The target is a DUF6894 family protein from an unclassified Methylobacterium, possibly a single domain of it.

Target sequence: MRYFFDVHAGSLSDWDDVGIFVKDLDDAVSHATYMLAVVLGDIDRLGGDRHAVIMIRDSSGIPIATVKGHGREEPRVIFSLRR

Starting nanobody binder, numbered sequentially along the chain: QVQLQESGGGLVQAGGSLRLSCAASGSIYRILSAGWYRQAPGKQREFVAISLGSLTKYAGSVKGRFTISRDNAKNTVYLQMNSLEPEDTAVYYCNVAMPFREYWGQGTQVTVSA

The predicted pose of the binder on its target:
């Protein structure tokens, strides 16, 4: 299934216009978790606050989950099962 | 897979300029961040510059002289090097972080003569 992965960190907003095929939503979350680790590491190198969010959008471009990182805490996954 | 090809190195007199290029080819989904590192003979590889989106940082020794930039349409990362000094002599490596892994170029030699 194709998912889109947007990166948000401080003033950075990097929208995914391409997307990537992964097996399922669990695999998409694992991918986003790796991306988050890379982004947080780069923020450390840049001297910024260690805070970032990866937004996962489905094939229609609709947000379905987010993976949030703050400091050295374990990443937090939030599913957008809504209203 | 992804391959990185650096170019633009060479021999230049002190005070001169060079522009390094690092072209990514293959199955490229997306570049998260890109950077340049350098290694002089007998020394450890050292950080030169990094780009994370629009955010950039430089090593103190090159700040104001070097500029990192990216052309995402061409999947290419650049390092513009101005006011070169003999101490800038090194093999320069590009590093590109993508969603599942990072990649390194093979390196390009920069030699600055007095």
């Amino acid at each position: 299934m194709r998912y889109f992965f947007d990166v948000h960190a401080g003033s950075l907003s990097d929208w995914d216009d391409v997307g990537i095929f992964v097996k399922d939503l669990d695999d998409a979350v694992s991918h986003a978790t790796y991306m988050l680790a890379v982004v947080l590491g780069d923020i450390d190198r840049l001297g910024g606050d260690r805070h970032a969010v990866i937004m996962i959008r489905d094939s229609s471009g609709i947000p379905i989950a987010t993976v949030k990182g703050h400091g050295r805490e374990e990443p937090r996954v939030i599913f957008s099962l809504r209203r | 897979q992804v391959q990185l090809q650096e170019s633009g190195g060479g021999l230049v007199q002190a005070g001169g300029s060079l522009r390094l290029s690092c072209a990514a080819s293959g199955s490229i989904y997306r570049i998260l961040s890109a950077g340049w590192y350098r290694q002089a003979p007998g020394k450890q590889r050292e950080f030169v510059a990094i780009s994370l989106g629009s955010l950039t940082k430089y090593a103190g020794s090159v700040k104001g002289r070097f500029t990192i930039s990216r052309d995402n349409a061409k999947n290419t990362v650049y390092l513009q090097m101005n006011s070169l000094e003999p101490e800038d002599t090194a093999v320069y490596y590009c590093n590109v972080a993508m969603p599942f892994r990072e990649y390194w170029g093979q390196g390009t030699q920069v030699t600055v003569s007095a």

All structures and outcomes here were computed from models of the interface, and none was measured.

## Tyr29Ile

If tested, Tyr29Ile was expected to come out level with the parent sequence. In the binder's CDR1, Tyr29 had hydrogen-bonded to target Asp16 and rested against Val18, Gly19 and Ile20. Isoleucine made no lasting contact, so the tyrosine's interactions seemed dispensable. The swap was not kept.

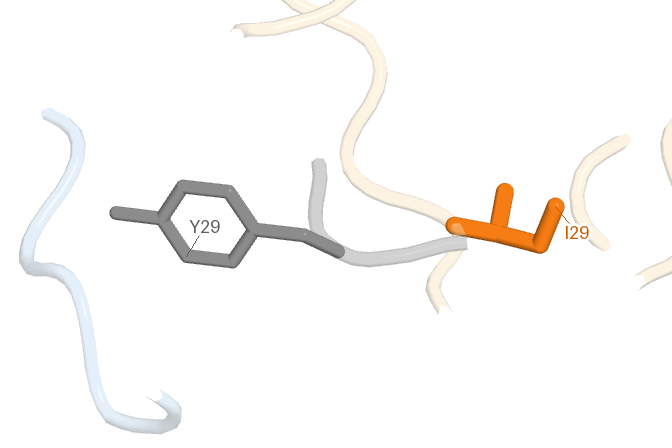
Tyr29Ile with the old binder laid onto the new pose, the old side chain gray and the new orange; target residues, blue in close-ups, are too distant to be drawn here. Dashes in these pictures mark polar contacts in a single prediction; the text follows the consensus of the predictions, so the two can differ.

## Tyr29Phe

The binder was modified through Tyr29Phe, and its predicted affinity held steady. Phenylalanine retained the ring but lacked the hydroxyl, and it too lost steady hold of the target. Elsewhere, the backbone of binder Met98 gained a hydrogen bond to target Tyr34, and binder Pro99 traded target Met35 for Ile20. The parent sequence stayed.

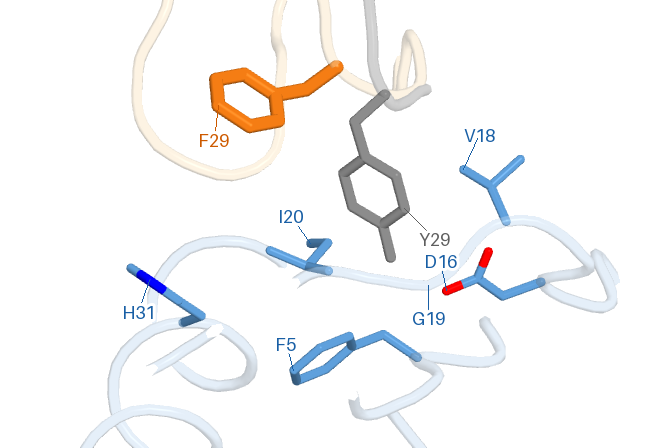
Tyr29Phe with target Asp16, Val18, Gly19 and Ile20.

## Leu55Met

Leu55Met left an equally good binder in the predictions. Leu55, in CDR2, had leaned on target Leu46, whereas methionine only grazed Ala9, Ser11 and Leu12. The position apparently tolerated another nonpolar side chain without profiting from it, and leucine remained.

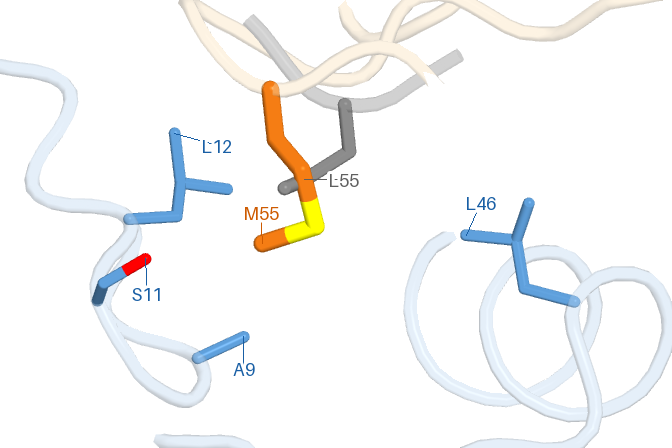
Leu55Met with target Ala9, Ser11, Leu12 and Leu46.

## Tyr29Trp+Arg101Ser

When Tyr29Trp+Arg101Ser was introduced, the modelled complex was weaker. Tyr29 had lain along the target's Asp16 to Ile20 stretch, while Arg101 in CDR3 had only brushed target Tyr34. The variant could not be placed reliably and was dropped. Either the bulky tryptophan or the loss of arginine could have been responsible.

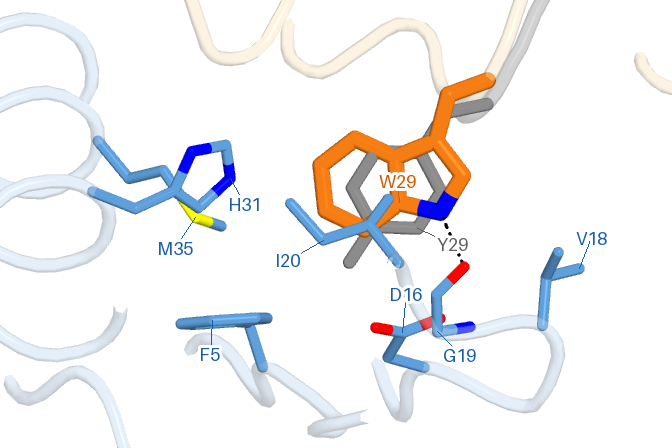
Tyr29Trp with target Asp16, Val18, Gly19 and Ile20.

## Leu52Lys

Taken alone, Leu52Lys gave a variant predicted to bind less tightly than the parent sequence. Leu52 in CDR2 had sat against target Leu12 and Leu46, and with lysine no dependable binding mode emerged. Burying a charge among nonpolar side chains was probably costly, even with target Asp42 nearby. Leucine was retained.

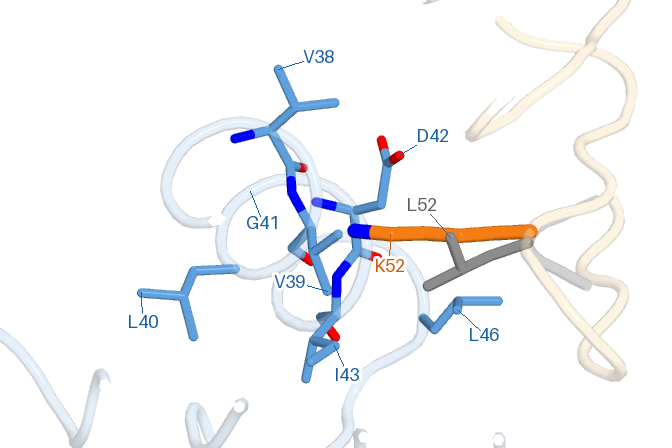
Leu52Lys laid onto the earlier design's pose, with target Val39, Asp42, Ile43 and Leu46.

## Lys57Ile

If tested, Lys57Ile was expected to come out far ahead of the parent sequence. Lys57 in CDR2 had touched target Leu46, and isoleucine fitted against both Leu46 and Asp42. In CDR3, the backbones of binder Met98 and Pro99 gained hydrogen bonds to target Tyr34 and His31, respectively. The compact, branched side chain may have matched the helix surface better than flexible lysine, seating the whole binder more snugly. This variant became the parent sequence.

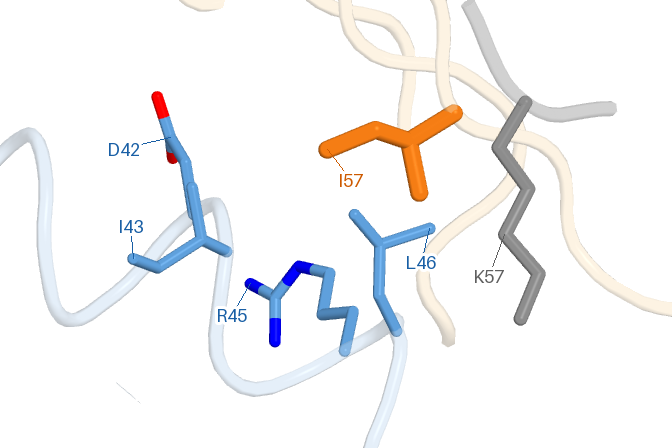
Lys57Ile with target Asp42, Ile43, Arg45 and Leu46.

## Phe100Trp

Phe100Trp was the next modification, and computed affinity was essentially unchanged. Phe100 in CDR3 had rested on target His31, while tryptophan merely skimmed Ile20, His31 and Tyr34. The larger ring seemed to be accommodated without finding a closer fit, so phenylalanine stayed.

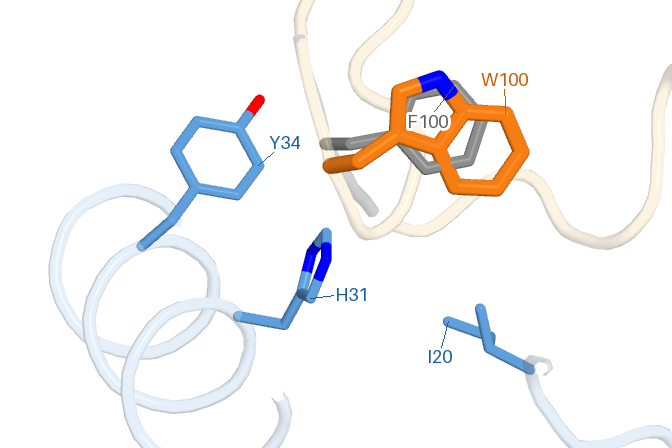
Phe100Trp with target Ile20, His31 and Tyr34.

## Tyr29Asp

Tyr29Asp left the nanobody a weaker predicted binder. Tyr29 had been touching target Val18 and Ile20, and aspartate formed no stable contact. Isoleucine and phenylalanine had lost contact here without penalty, so the likelier problem was a negative charge near the target's acidic Asp14 and Asp16. The swap was discarded.

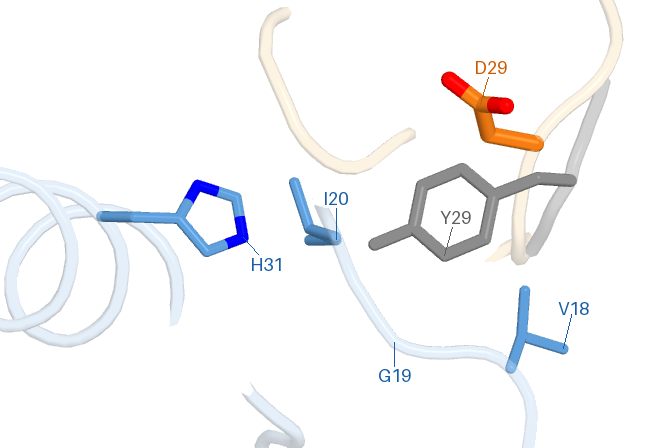
Tyr29Asp with target Val18, Gly19, Ile20 and His31.

## Pro99Trp

With Pro99Trp introduced, the predicted complex was much weaker. Pro99 in CDR3 had nestled against target Ile20, its backbone hydrogen-bonded to His31. The variant had no trustworthy pose, plausibly because tryptophan was too large for a spot where the main chain approached the target so closely. It was not carried forward.

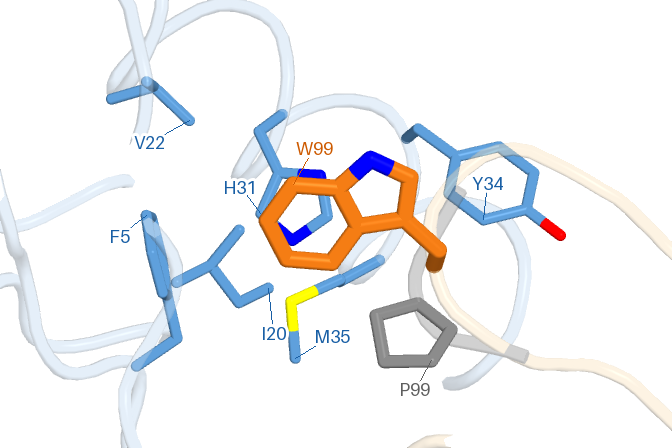
Pro99Trp laid onto the earlier design's pose, with target Ile20, His31, Tyr34 and Met35.

## Tyr29Val+Gly53Leu

Taken together, Tyr29Val+Gly53Leu gave a variant expected to bind more tightly than the parent sequence. Valine gave up the tyrosine's contacts with target Val18 and Ile20. In CDR2, Gly53 had hardly reached target Leu12, but leucine settled against Val7, Leu12 and Asp14, and neighboring binder Leu52 picked up target Asp42. Covering this largely nonpolar strand surface was a plausible source of the gain, although neither swap was tried alone. Both entered the parent sequence.

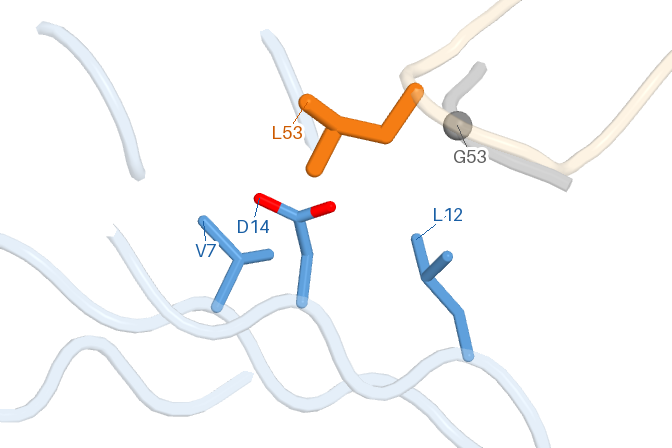
Gly53Leu with target Val7, Leu12 and Asp14.

## Arg30Thr+Arg101Asp

If tested, Arg30Thr+Arg101Asp was expected to fall far behind the parent sequence. Arg30 in CDR1 had formed salt bridges with target Asp14 and Asp16 and a hydrogen bond to the backbone of Phe5, while Arg101 had only grazed Tyr34. The variant yielded no convincing complex and was rejected. Threonine could supply neither the reach nor the charge of Arg30, but the new aspartate may also have contributed.

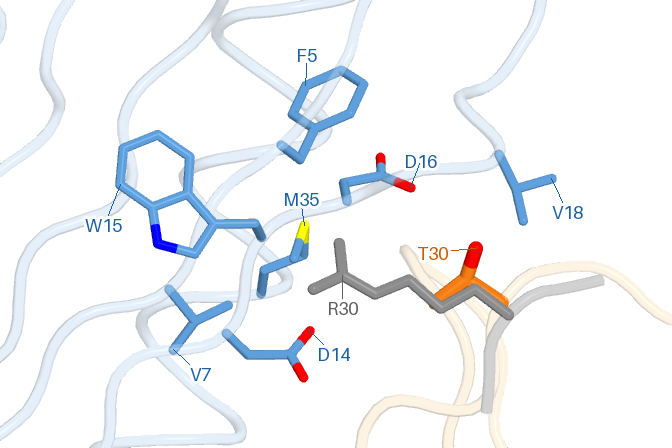
Arg30Thr laid onto the earlier design's pose, with target Phe5, Asp14 and Asp16.

## Leu55Gly+Phe100Trp

The binder was altered through Leu55Gly+Phe100Trp, and its predicted affinity fell sharply. In the parent sequence, Leu55 had touched target Leu12, and Phe100 had touched Ile20. No reliable pose remained, and neither swap was kept. Because Phe100Trp had been neutral earlier, suspicion fell on glycine, which removed a nonpolar contact and could have loosened CDR2. That earlier comparison used a different parent, however.

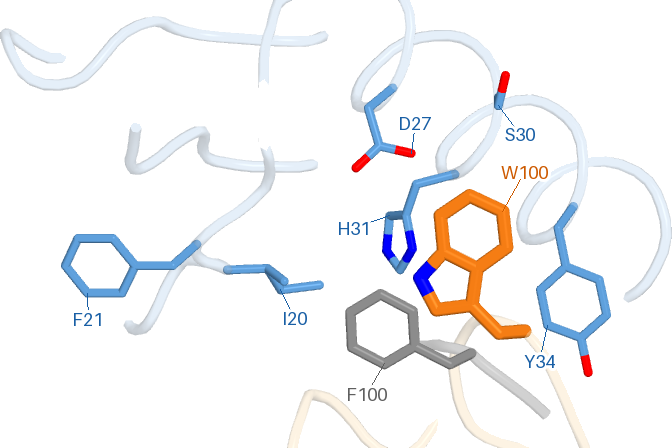
Phe100Trp with target Ile20, Ser30, His31 and Tyr34.

## Leu52Gln+Pro99Arg

Leu52Gln+Pro99Arg left a much weaker binder in the models. Leu52 had fitted among target Leu12, Val39 and Asp42, and Pro99 against Ile20 and His31. The variant could not be positioned with confidence and was set aside. Glutamine brought polarity to a mostly nonpolar site and arginine brought bulk and charge to a close approach, so either could have done the damage.

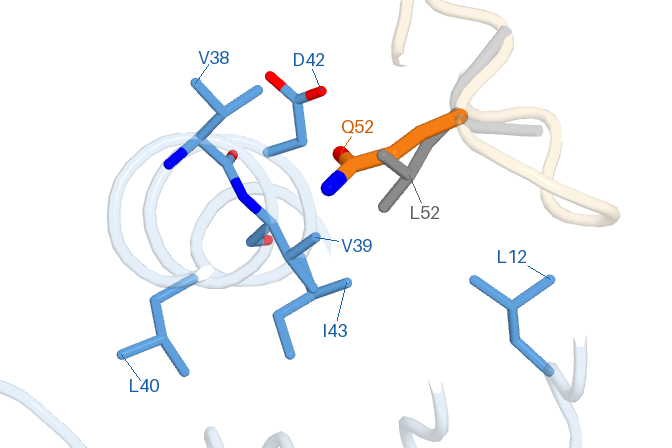
Leu52Gln laid onto the earlier design's pose, with target Leu12, Val39, Asp42 and Ile43.

## Ile57Leu

When Ile57Leu was introduced, the computed complex was far weaker. Ile57 had lain against target Asp42 and Leu46, yet its isomer gave no dependable pose. Hydrophobicity alone evidently did not suffice. Isoleucine branches nearer the backbone, which may have suited the available space or steadied the binder's strand, though the contacts did not explain so large an effect. Isoleucine stayed.

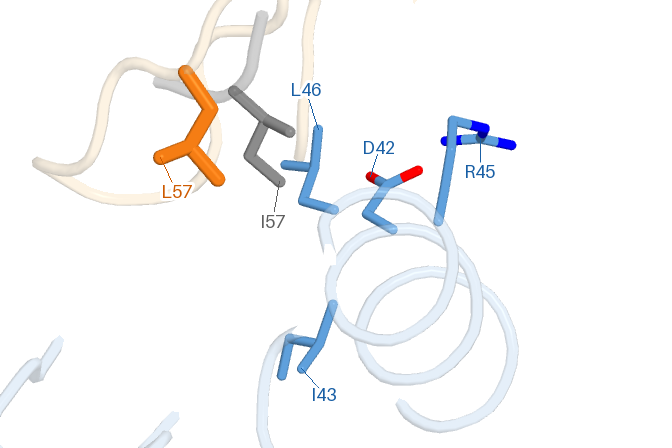
Ile57Leu with target Asp42, Ile43, Arg45 and Leu46.

## Leu52His

On its own, Leu52His was predicted to bind far less tightly than the parent sequence. Leucine had occupied the space between target Leu12, Val39 and Asp42, and with histidine the binder's placement became uncertain. A flat, polar ring probably suited this site poorly, consistent with the lysine and glutamine variants. The swap was dropped.

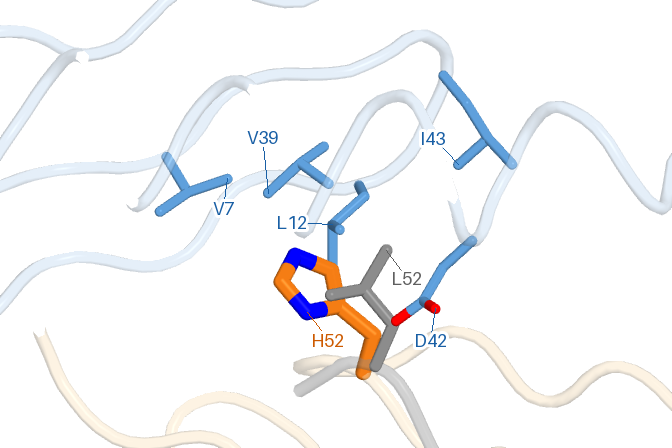
Leu52His laid onto the earlier design's pose, with target Val7, Leu12, Val39, Asp42 and Ile43.

## Ser54Tyr

If tested, Ser54Tyr was expected to land far behind the parent sequence. Ser54 in CDR2 had made only glancing contact with target Leu12, and the tyrosine variant lacked a credible pose. Losing so light a contact hardly explained the result, but the ring may have crowded the target or distorted the loop. Serine was retained.

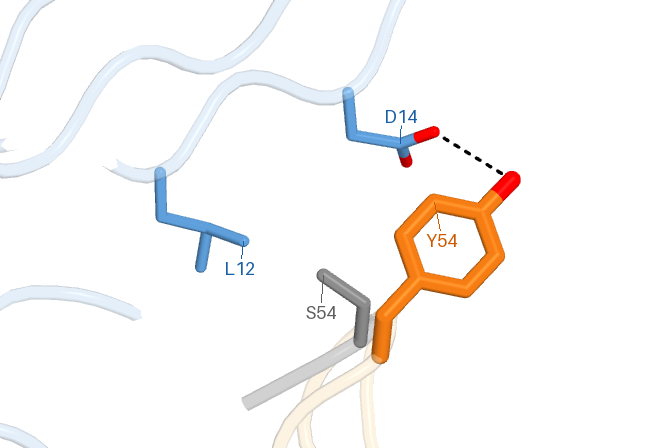
Ser54Tyr with target Leu12 and Asp14.

## Pro99Gly+Phe100Ser

CDR3 was modified through Pro99Gly+Phe100Ser, and modelled affinity dropped steeply. Both original residues had touched target Ile20, and Pro99 had also rested on His31 and hydrogen-bonded to it through the backbone. The variant found no secure placement and was not kept. The pair removed nonpolar surface and freed the loop at once, and this variant alone could not separate the two swaps.

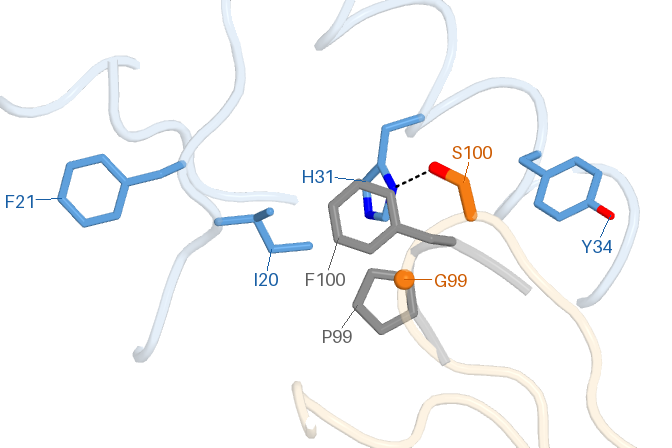
Pro99Gly+Phe100Ser with target Ile20, Phe21, His31 and Tyr34.

## Pro99Gly

Pro99Gly left the nanobody a stronger predicted binder. Glycine preserved the backbone hydrogen bond to target His31 but gave up proline's packing against Ile20 and His31. Binder Met98 also lost its hydrogen bond to target Tyr34, and binder Phe100 left Ile20. These losses did not explain the gain, though glycine may have let CDR3 relax into a better fit. The variant became the parent sequence. It differed from the previous variant only at position 100, which implicated Phe100Ser in that drop.

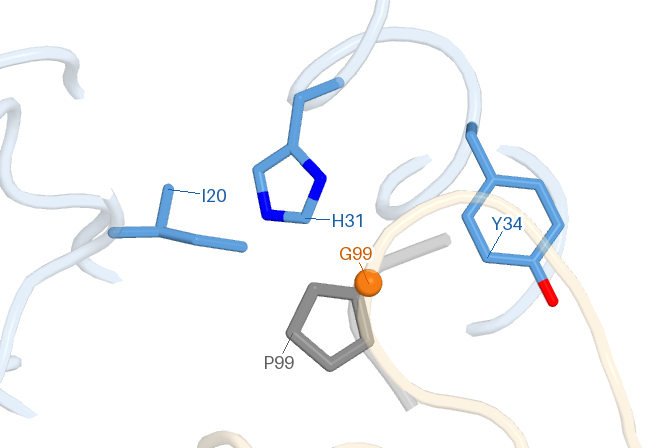
Pro99Gly with target Ile20, His31 and Tyr34.

## Arg30Glu

Once Arg30Glu was introduced, the predicted complex was much weaker. The salt bridges to target Asp14 and Asp16 and the hydrogen bond to Phe5 vanished, and glutamate found no lasting partner, probably because those aspartates repelled it. The binder shifted, its Leu32 trading target Val39 for Tyr34 and its Phe47 trading Arg45 for Leu46. Arginine was kept.

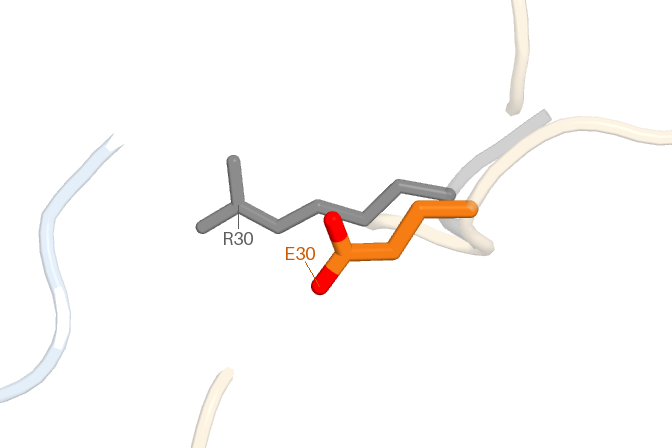
Arg30Glu with the old binder laid onto the new pose, and no target residue near enough to be drawn.

## The resulting design

The best design carried Tyr29Val+Gly53Leu+Lys57Ile+Pro99Gly. It was predicted to bind far better than the starting nanobody, with a confidently modelled interface.

Final sequence: QVQLQESGGGLVQAGGSLRLSCAASGSIVRILSAGWYRQAPGKQREFVAISLLSLTIYAGSVKGRFTISRDNAKNTVYLQMNSLEPEDTAVYYCNVAMGFREYWGQGTQVTVSA

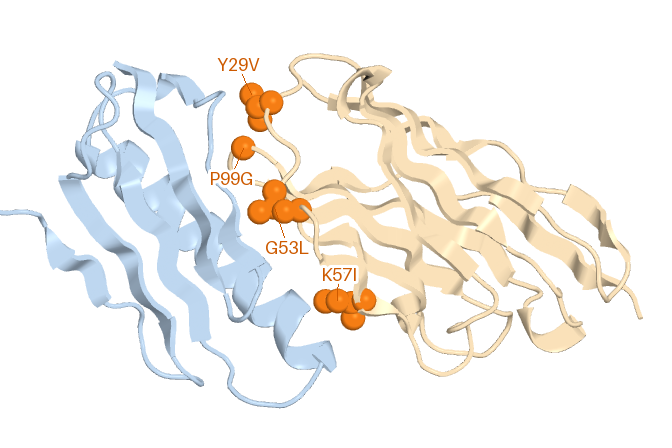
The whole final complex, with the target pale blue, the binder pale orange and side chains that differ from the start as orange spheres.

## What the target wants

The predictions favored a long, positive side chain at binder position 30, where arginine paired with target Asp14 and Asp16. In CDR2 they favored nonpolar residues of the right shape: leucines at 52, 53 and 55 around target Leu12, and specifically isoleucine at 57 against Asp42 and Leu46. In CDR3 they favored glycine at 99, with its backbone bonded to target His31, and an aromatic ring at 100, where phenylalanine finally met target Val22, Ser30 and His31.

Several unvaried binder residues completed the modelled interface. Leu32 lay against target Met35, Val38 and Val39, Ser33 hydrogen-bonded to Asp42, and Tyr37, Phe47 and Ile50 surrounded Arg45.

Binder position 29 needed no direct contact, but the predictions disfavored negative charge there and at 30. They also disfavored polar or charged residues at 52, bulky ones at 54 or 99, leucine at 57, serine at 100 and, less certainly, glycine at 55.